The target is an addiction module antidote protein of the HigA family, from Oxalobacteraceae.

Target sequence: MITMHPGEYLSEVYLEPLGMTQSDLAKRLQVDKSSVSRVISGKADLSAEMAVRLSNVFDLSAEAWMEMQATHSLMLARKSFAVVKLFRTQR

Starting minibinder sequence: SNHDINDPEVRISIKARKMLMQRRMGKEDGMTPEDVRALYVDPVEGNGVDFDAAFDLFLELLAKDEAAQ

Predicted structure:
């Protein structure tokens, strides 16, 4: 299973073809450049607020951004834990 | 110019990179390029010029991605 941090998707799919810098994006999103930088580098999760802001700029919905983030976060959490199961199906 | 979503080259590149990201996320594991192409054909809109160009670019980017391993 391969997942992708939303920052990689944002950079590869949108910033590169558009020739848009992180500074350009931050201005358009009306956020600090550091907020964009941390998401692009994978140092920060993509928040719901950021997902909504991105959906107003690009053609990917806020829900799609959040799903990508959730999938990535779950992959990381699953790698980090050795859990003794009490049930055969977890909630 | 920069930031011009209406530039055909920009649109094609965005489409191709979306295909590449889907490949990286494992949705197409075990499929030939021909099988993958069939997945992206829109049965309602058809192939269109942008789709063919985007798919050719996707294959190029994929080859570069695999060579970098």
């Amino acid at each position: 299973m391969i997942t992708m941090h939303p920052g990689e998707y944002l950079s590869e799919v949108y910033l590169e073809p558009l020739g848009m810098t992180q500074s350009d994006l931050a201005k358009r999103l009306q956020v600090d450049k550091s907020s964009v930088s941390r998401v692009i580098s994978g140092k920060a999760d993509l928040s719901a607020e950021m997902a909504v802001r991105l959906s107003n700029v690009f053609d990917l919905s806020a829900e799609a951004w959040m799903e990508m983030q959730a999938t990535h976060s779950l992959m990381l959490a699953r790698k980090s834990f050795a859990v003794v199961k009490l049930f055969r199906t977890q909630r | 110019s920069n930031h011009d979503i209406n530039d055909p080259e920009v649109r094609i590149s965005i489409k191709a990179r979306k295909m590449l990201m889907q490949r990286r996320m494992g949705k197409e594991d075990g499929m030939t390029p021909e099988d993958v192409r069939a997945l992206y054909v829109d049965p309602v809109e058809g192939n269109g010029v942008d789709f063919d160009a985007a798919f050719d670019l996707f294959l190029e980017l994929l080859a570069k991605d695999e060579a970098a391993q």

All structures and binding outcomes described here are computational predictions, and none comes from an assay.

How does N2D/I14W/R17E compare with the parent sequence, meaning the best binder so far, here the starting one? The binder's loop residue N2 grazes target L18. In its first helix, I14 rests on target Y14 and P17, while R17 lies over target V13 and P17 and holds target E12 by a salt bridge and a backbone hydrogen bond.

Prediction: The variant ranks far lower, and no reliable binding pose emerges. Glutamate may be repelled by target E12, and tryptophan may be too bulky, but their effects cannot be separated.

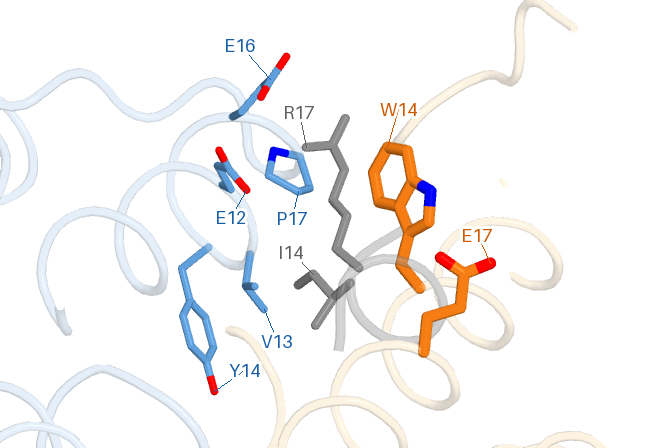
I14W and R17E near target E12, V13, Y14 and P17, with old side chains gray, new ones orange and target residues blue. These views use one predicted model apiece and draw its polar contacts as dashes; the description keeps to bonds found in a majority of the models.

What does N2H/M21L do? Binder N2 only brushes target L18, whereas M21, in the first helix, sits against target M4, Y9, E12 and V13.

Prediction: The pair is predicted to be deleterious. H2 skims target L18 and G19, and L21 misses target V13. Other contacts shift, with binder R17 losing its hydrogen bond to target E12 and pairing with target E16. The shorter leucine may fill this patch less well.

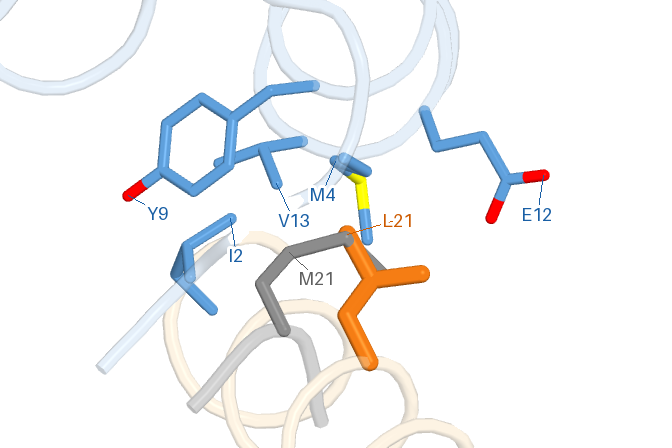
M21L among target I2, M4, Y9, E12 and V13.

How does S13N/I14L/K18Q, all in the binder's first helix, fare? S13 touches target P17, and I14 touches target Y14 and P17. K18 lies along target V13 and Y14 and forms a salt bridge with target D59.

Prediction: It ranks lower than the parent sequence. N13 keeps its contact and L14 adds target L18, but binder V10 leaves target P17 and L18. Q18 hydrogen-bonds to target Y14 and D59, which may be a poor exchange for a charge pair.

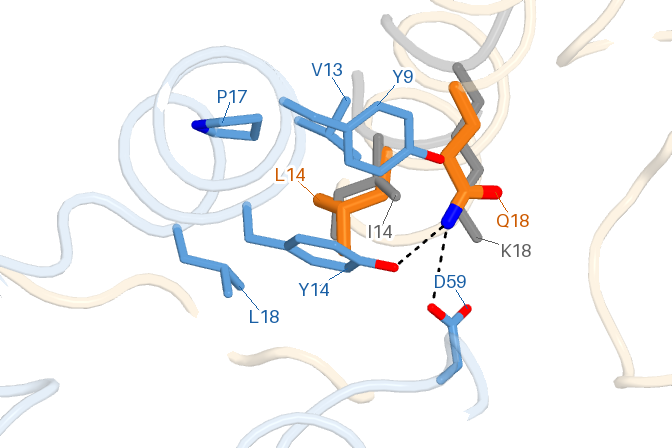
K18Q and I14L beside target V13, Y14, P17, L18 and D59.

What about I14L alone, at the helical position that meets target Y14 and P17?

Prediction: This substitution is predicted to be severely damaging. Leucine touches the same target residues, while binder V10 loses target P17, binder I5 gains target F58 and binder R17 gains target E16. These shifts hardly explain so large a drop, though isoleucine's particular shape may matter.

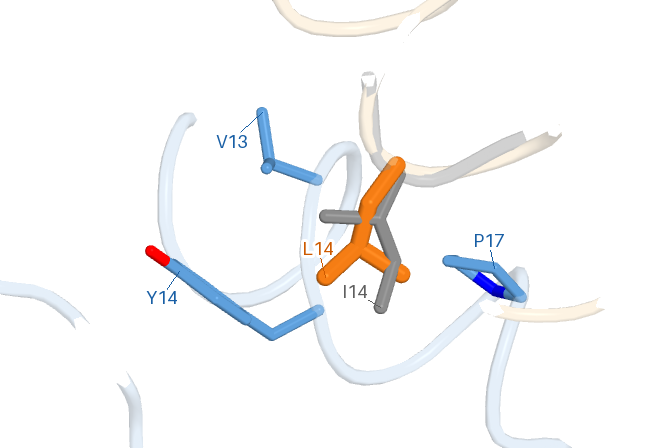
I14L against target V13, Y14 and P17.

Does G46A make a difference? G46 lies in the binder's second helix and has no lasting contact with the target.

Prediction: G46A is predicted to be beneficial and joins the parent sequence. Alanine makes no steady contact either. It favors helices more than the flexible glycine does, so it may stabilize the binder's fold.

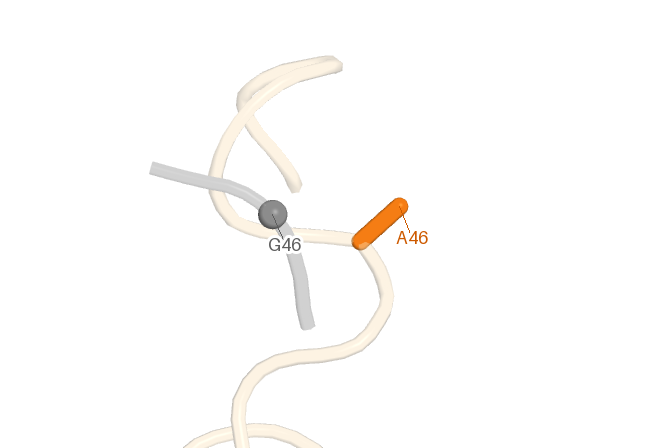
G46A, with no target residue near enough to draw.

What follows from V44P? V44 is in the same binder helix and likewise does not engage the target.

Prediction: The substitution is predicted to be neutral and is not kept. P44 also stays off the interface. Proline often disrupts helices, and the contacts do not reveal why it is tolerated here.

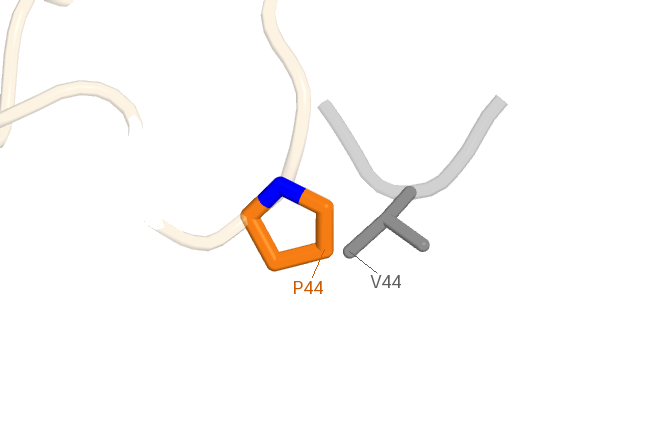
V44P, with the old binder overlaid on the new pose and no target residue in range.

Where does S13Y/R17H rank? Both binder residues lean on target P17 from the first helix, and R17 also touches target V13 and hydrogen-bonds to the backbone of target E12.

Prediction: It ranks far lower, without a dependable model of the complex. Histidine lacks arginine's reach and most of its charge, and tyrosine could crowd target P17. Either might be responsible.

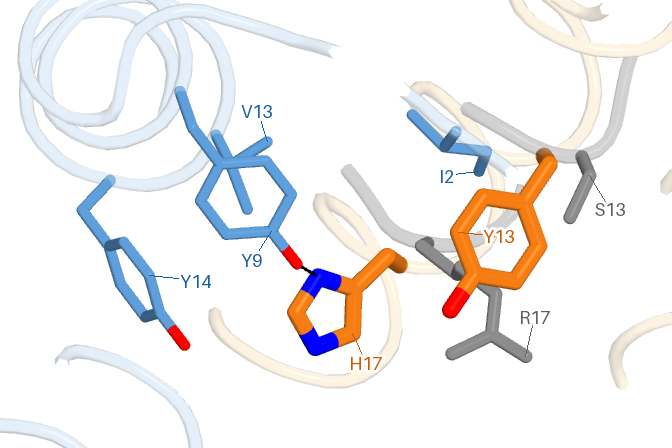
R17H and S13Y near target I2, Y9, V13 and Y14, with the old binder overlaid on the new pose.

What is the effect of I5W/R24Y? The binder's loop residue I5 lightly touches target L18 and F58, and R24, in the first helix, forms salt bridges with target E8 and E12.

Prediction: The variant is predicted to be strongly deleterious, and its placement on the target is uncertain. Tyrosine cannot replace the positive charge facing the glutamates, and tryptophan may not fit the loop's site.

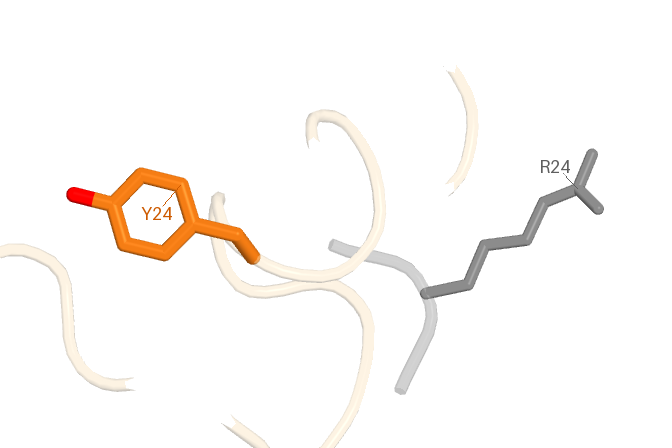
R24Y, with the old binder superposed on the new pose and no target residue close enough to show.

How does I14M/K18E/R24K compare? Along the binder's first helix, I14 meets target Y14 and P17, K18 touches target V13 and Y14 and pairs with target D59, and R24 pairs with target E8 and E12.

Prediction: This variant ranks far below the parent sequence and yields no trustworthy pose. A glutamate facing target D59 is a plausible cause, although losing isoleucine could also contribute.

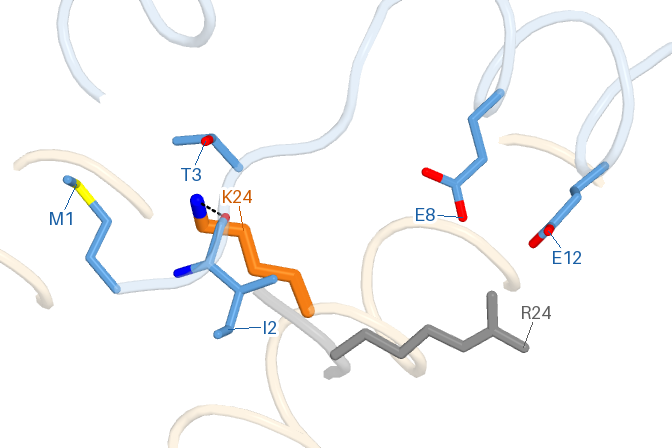
R24K near target M1, I2, T3, E8 and E12.

What happens with S1L/I5V/I14N? In the binder's opening loop, S1 has no steady partner and I5 grazes target L18 and F58. Helical I14 covers target Y14 and P17.

Prediction: Together they are predicted to be highly damaging, leaving no well-defined complex. Polar asparagine probably suits the two target rings poorly, but the loop substitutions may share the blame.

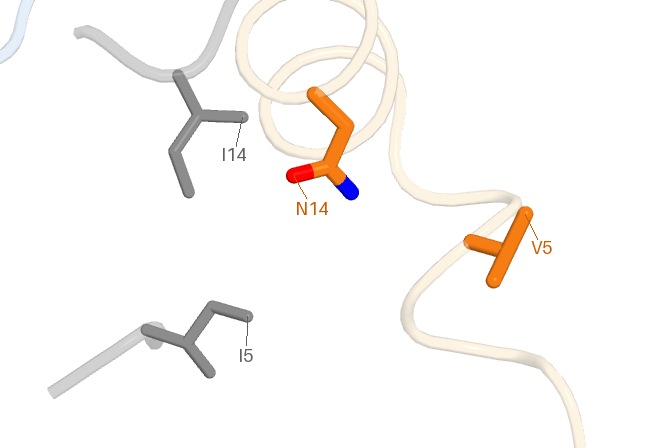
I14N and I5V, with the old binder overlaid on the new pose and no target residue nearby.

How does R24K behave by itself, replacing the helical arginine that bridges to target E8 and E12?

Prediction: It is predicted to be tolerated, ranking about level, and the parent sequence keeps R24. K24 retains the salt bridge to target E8, while binder R17 forms one with target E12. Either positive side chain seems adequate, which points to the other substitutions as the trouble in I14M/K18E/R24K.

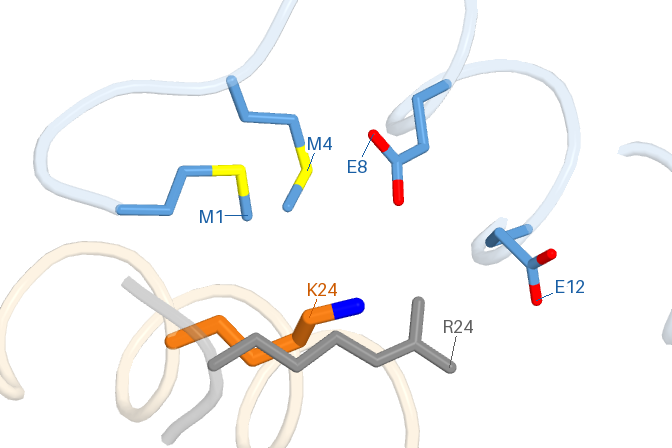
R24K beside target M1, M4, E8 and E12.

What does I5V/R17M/E28M bring? Binder I5 brushes target L18 and F58, and helical R17 contacts target V13, P17 and the E12 backbone. E28, in a binder loop, touches target M1 and hydrogen-bonds to its backbone.

Prediction: The variant ranks much lower, with no convincing pose. Methionine cannot donate arginine's side-chain hydrogen bond or complement the nearby target glutamates, which is one possible reason among these changes.

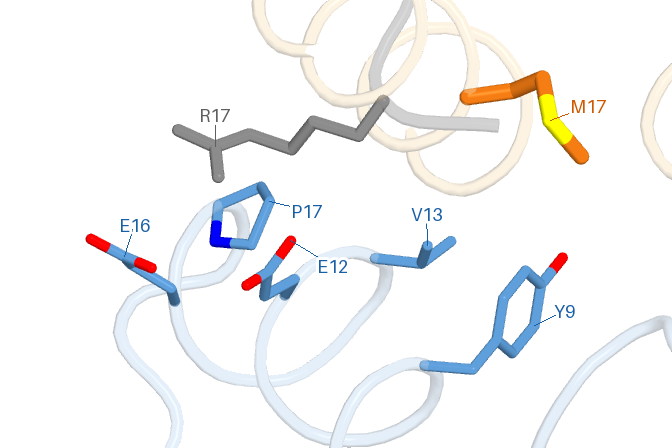
R17M among target Y9, E12, V13, E16 and P17.

How does H3F/M21F fare? The binder's loop residue H3 touches target M20 and hydrogen-bonds to target D24 and the G19 backbone. Helical M21 rests on target M4, Y9 and E12.

Prediction: The pair is predicted to be advantageous, and both substitutions are carried forward. F3 lies against target L18, M20 and D24, while F21 adds target E8 and V13 to methionine's contacts. Binder I14 gains target V13 and binder R17 pairs with target E16, though binder R24 loses its bridge to target E8. Broader nonpolar packing may outweigh the lost polar bonds, but neither ring can be credited alone.

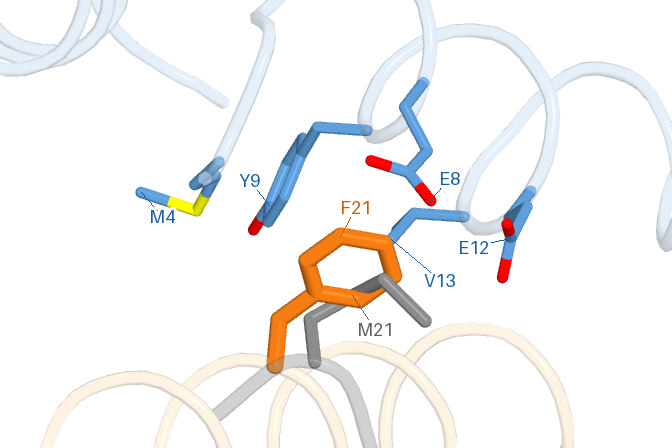
M21F among target M4, E8, Y9, E12 and V13.

Where does I5A/I14L/F21L stand? In the binder's loop, I5 skims target L18. In its first helix, I14 touches target V13, Y14 and P17, and F21 spans target M4, E8, Y9, E12 and V13.

Prediction: It ranks far lower and cannot be placed reliably. Poorer nonpolar packing is a likely cause, consistent with the earlier variants carrying leucine at binder position 14 or 21.

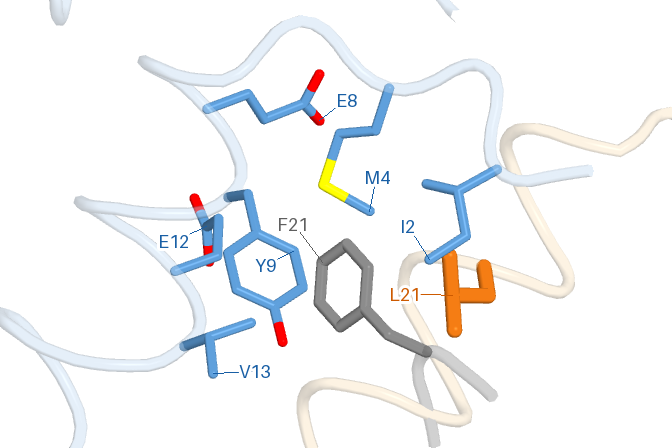
F21L near target M4, E8, Y9, E12 and V13.

Does V41K matter? V41 belongs to the binder's second helix and makes no persistent target contact.

Prediction: V41K is predicted to be severely deleterious, and no clear pose remains. Interface contacts do not explain this. Valine may support the binder's own packing in a way that a long, charged lysine cannot.

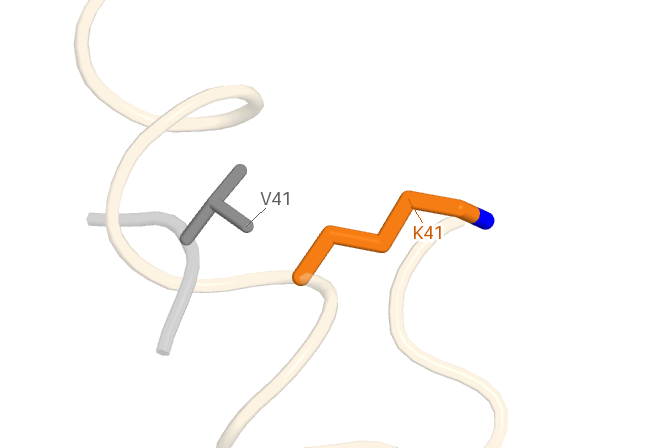
V41K, with the old binder superposed on the new pose and no target residue in range.

What results from F3N/R17H? The binder's loop residue F3 covers target L18, M20 and D24. Helical R17 touches target V13 and P17, pairs with target E16 and hydrogen-bonds to the backbone of target E12.

Prediction: The variant ranks far lower. N3 merely grazes target L18 and R28, and H17 keeps only target P17. Binder V10 and S13 lose target P17, and binder I14 loses target V13. The shorter side chains appear to loosen both loop and helix.

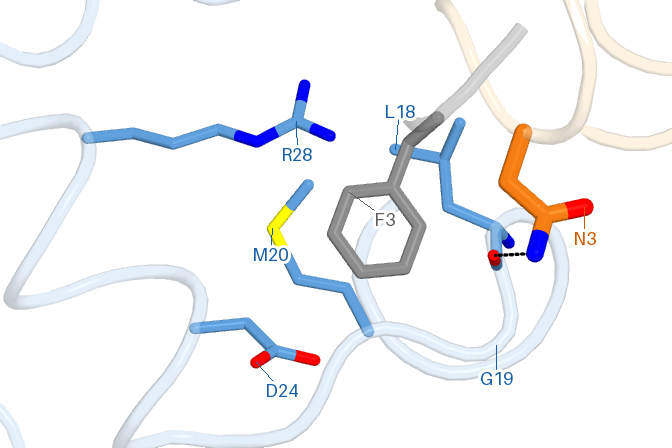
F3N beside target L18, G19, M20, D24 and R28.

How does I5M/K15W/Y40F compare? The binder's loop residue I5 just reaches target L18, while K15 in the first helix and Y40 in the second have no steady target partners.

Prediction: This variant ranks higher and becomes the parent sequence. M5 settles against target Y14, L18, F58 and D59, W15 brushes target D59, and F40 stays off the interface. Binder R24 regains its bridge to target E8. Methionine's flexible reach is an appealing explanation, although no variant isolates it.

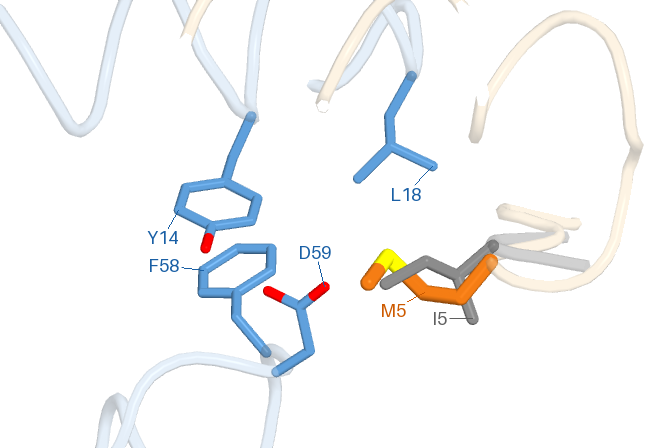
I5M among target Y14, L18, F58 and D59.

What does F3N do alone? In the binder's loop, F3 now lies across target L18, G19, M20, D24 and R28.

Prediction: The substitution is predicted to be damaging. N3 holds no lasting contact with the target, suggesting that a small polar side chain cannot cover this patch as the ring does.

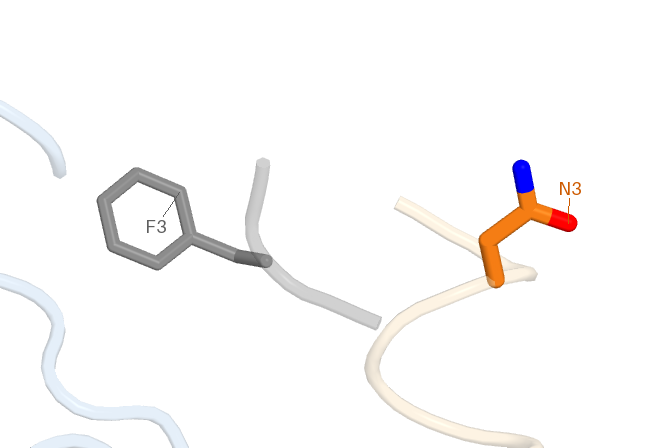
F3N, with the old binder overlaid on the new pose and no target residue near enough to draw.

What is the effect of I14Y/F21Y in the binder's first helix? I14 sits on target V13, Y14 and P17, and F21 on target M4, E8, Y9, E12 and V13.

Prediction: The pair is predicted to be strongly deleterious, with no credible pose. Tyrosine may be too large at binder position 14, or its hydroxyl may be costly to bury at 21.

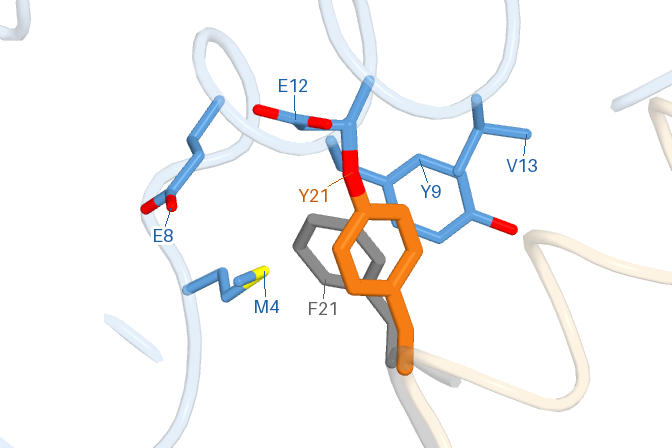
F21Y against target M4, E8, Y9, E12 and V13.

The best design overall carries H3F/I5M/K15W/M21F/Y40F/G46A. It ranks far higher than the starting binder, and its interface is predicted with confidence.

Its sequence: SNFDMNDPEVRISIWARKMLFQRRMGKEDGMTPEDVRALFVDPVEANGVDFDAAFDLFLELLAKDEAAQ

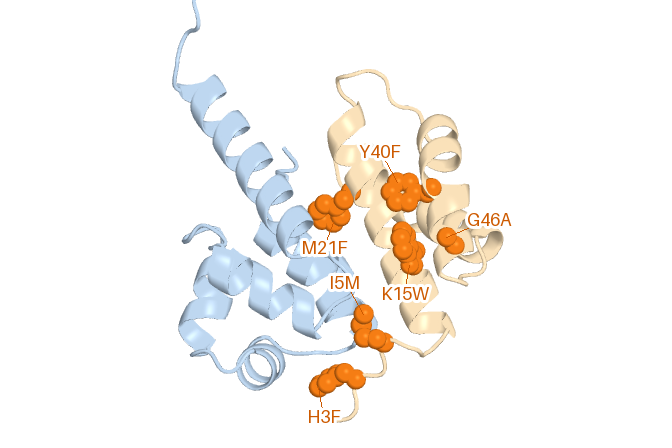
The whole final complex, with the target pale blue, the binder pale orange and side chains that differ from the start as orange spheres.

Against this target, the predictions favor a binder helix with a nonpolar face edged by positive charges. At binder position 14 they favor isoleucine, over target V13, Y14 and P17, and every variant replacing it ranks lower. At 21 they lean toward phenylalanine, over target M4, Y9 and V13. Binder V10 and S13 extend the face over target P17, and binder M25 over target M4. The acidic target residues appear to call for long, positive side chains: binder R17 for target E16 and the E12 backbone, binder K18 for target D59, and arginine or lysine at binder position 24 for target E8.

In the binder's loop, the predictions favor phenylalanine at 3, facing target L18 and M20, and probably methionine at 5, reaching target Y14 and F58. Away from the interface, they favor alanine at 46 and valine over lysine at 41. They argue against leucine at 14 and asparagine at 3 and, on the evidence of combined substitutions only, against leucine at 21 or removing the positive charge at 17, 18 or 24.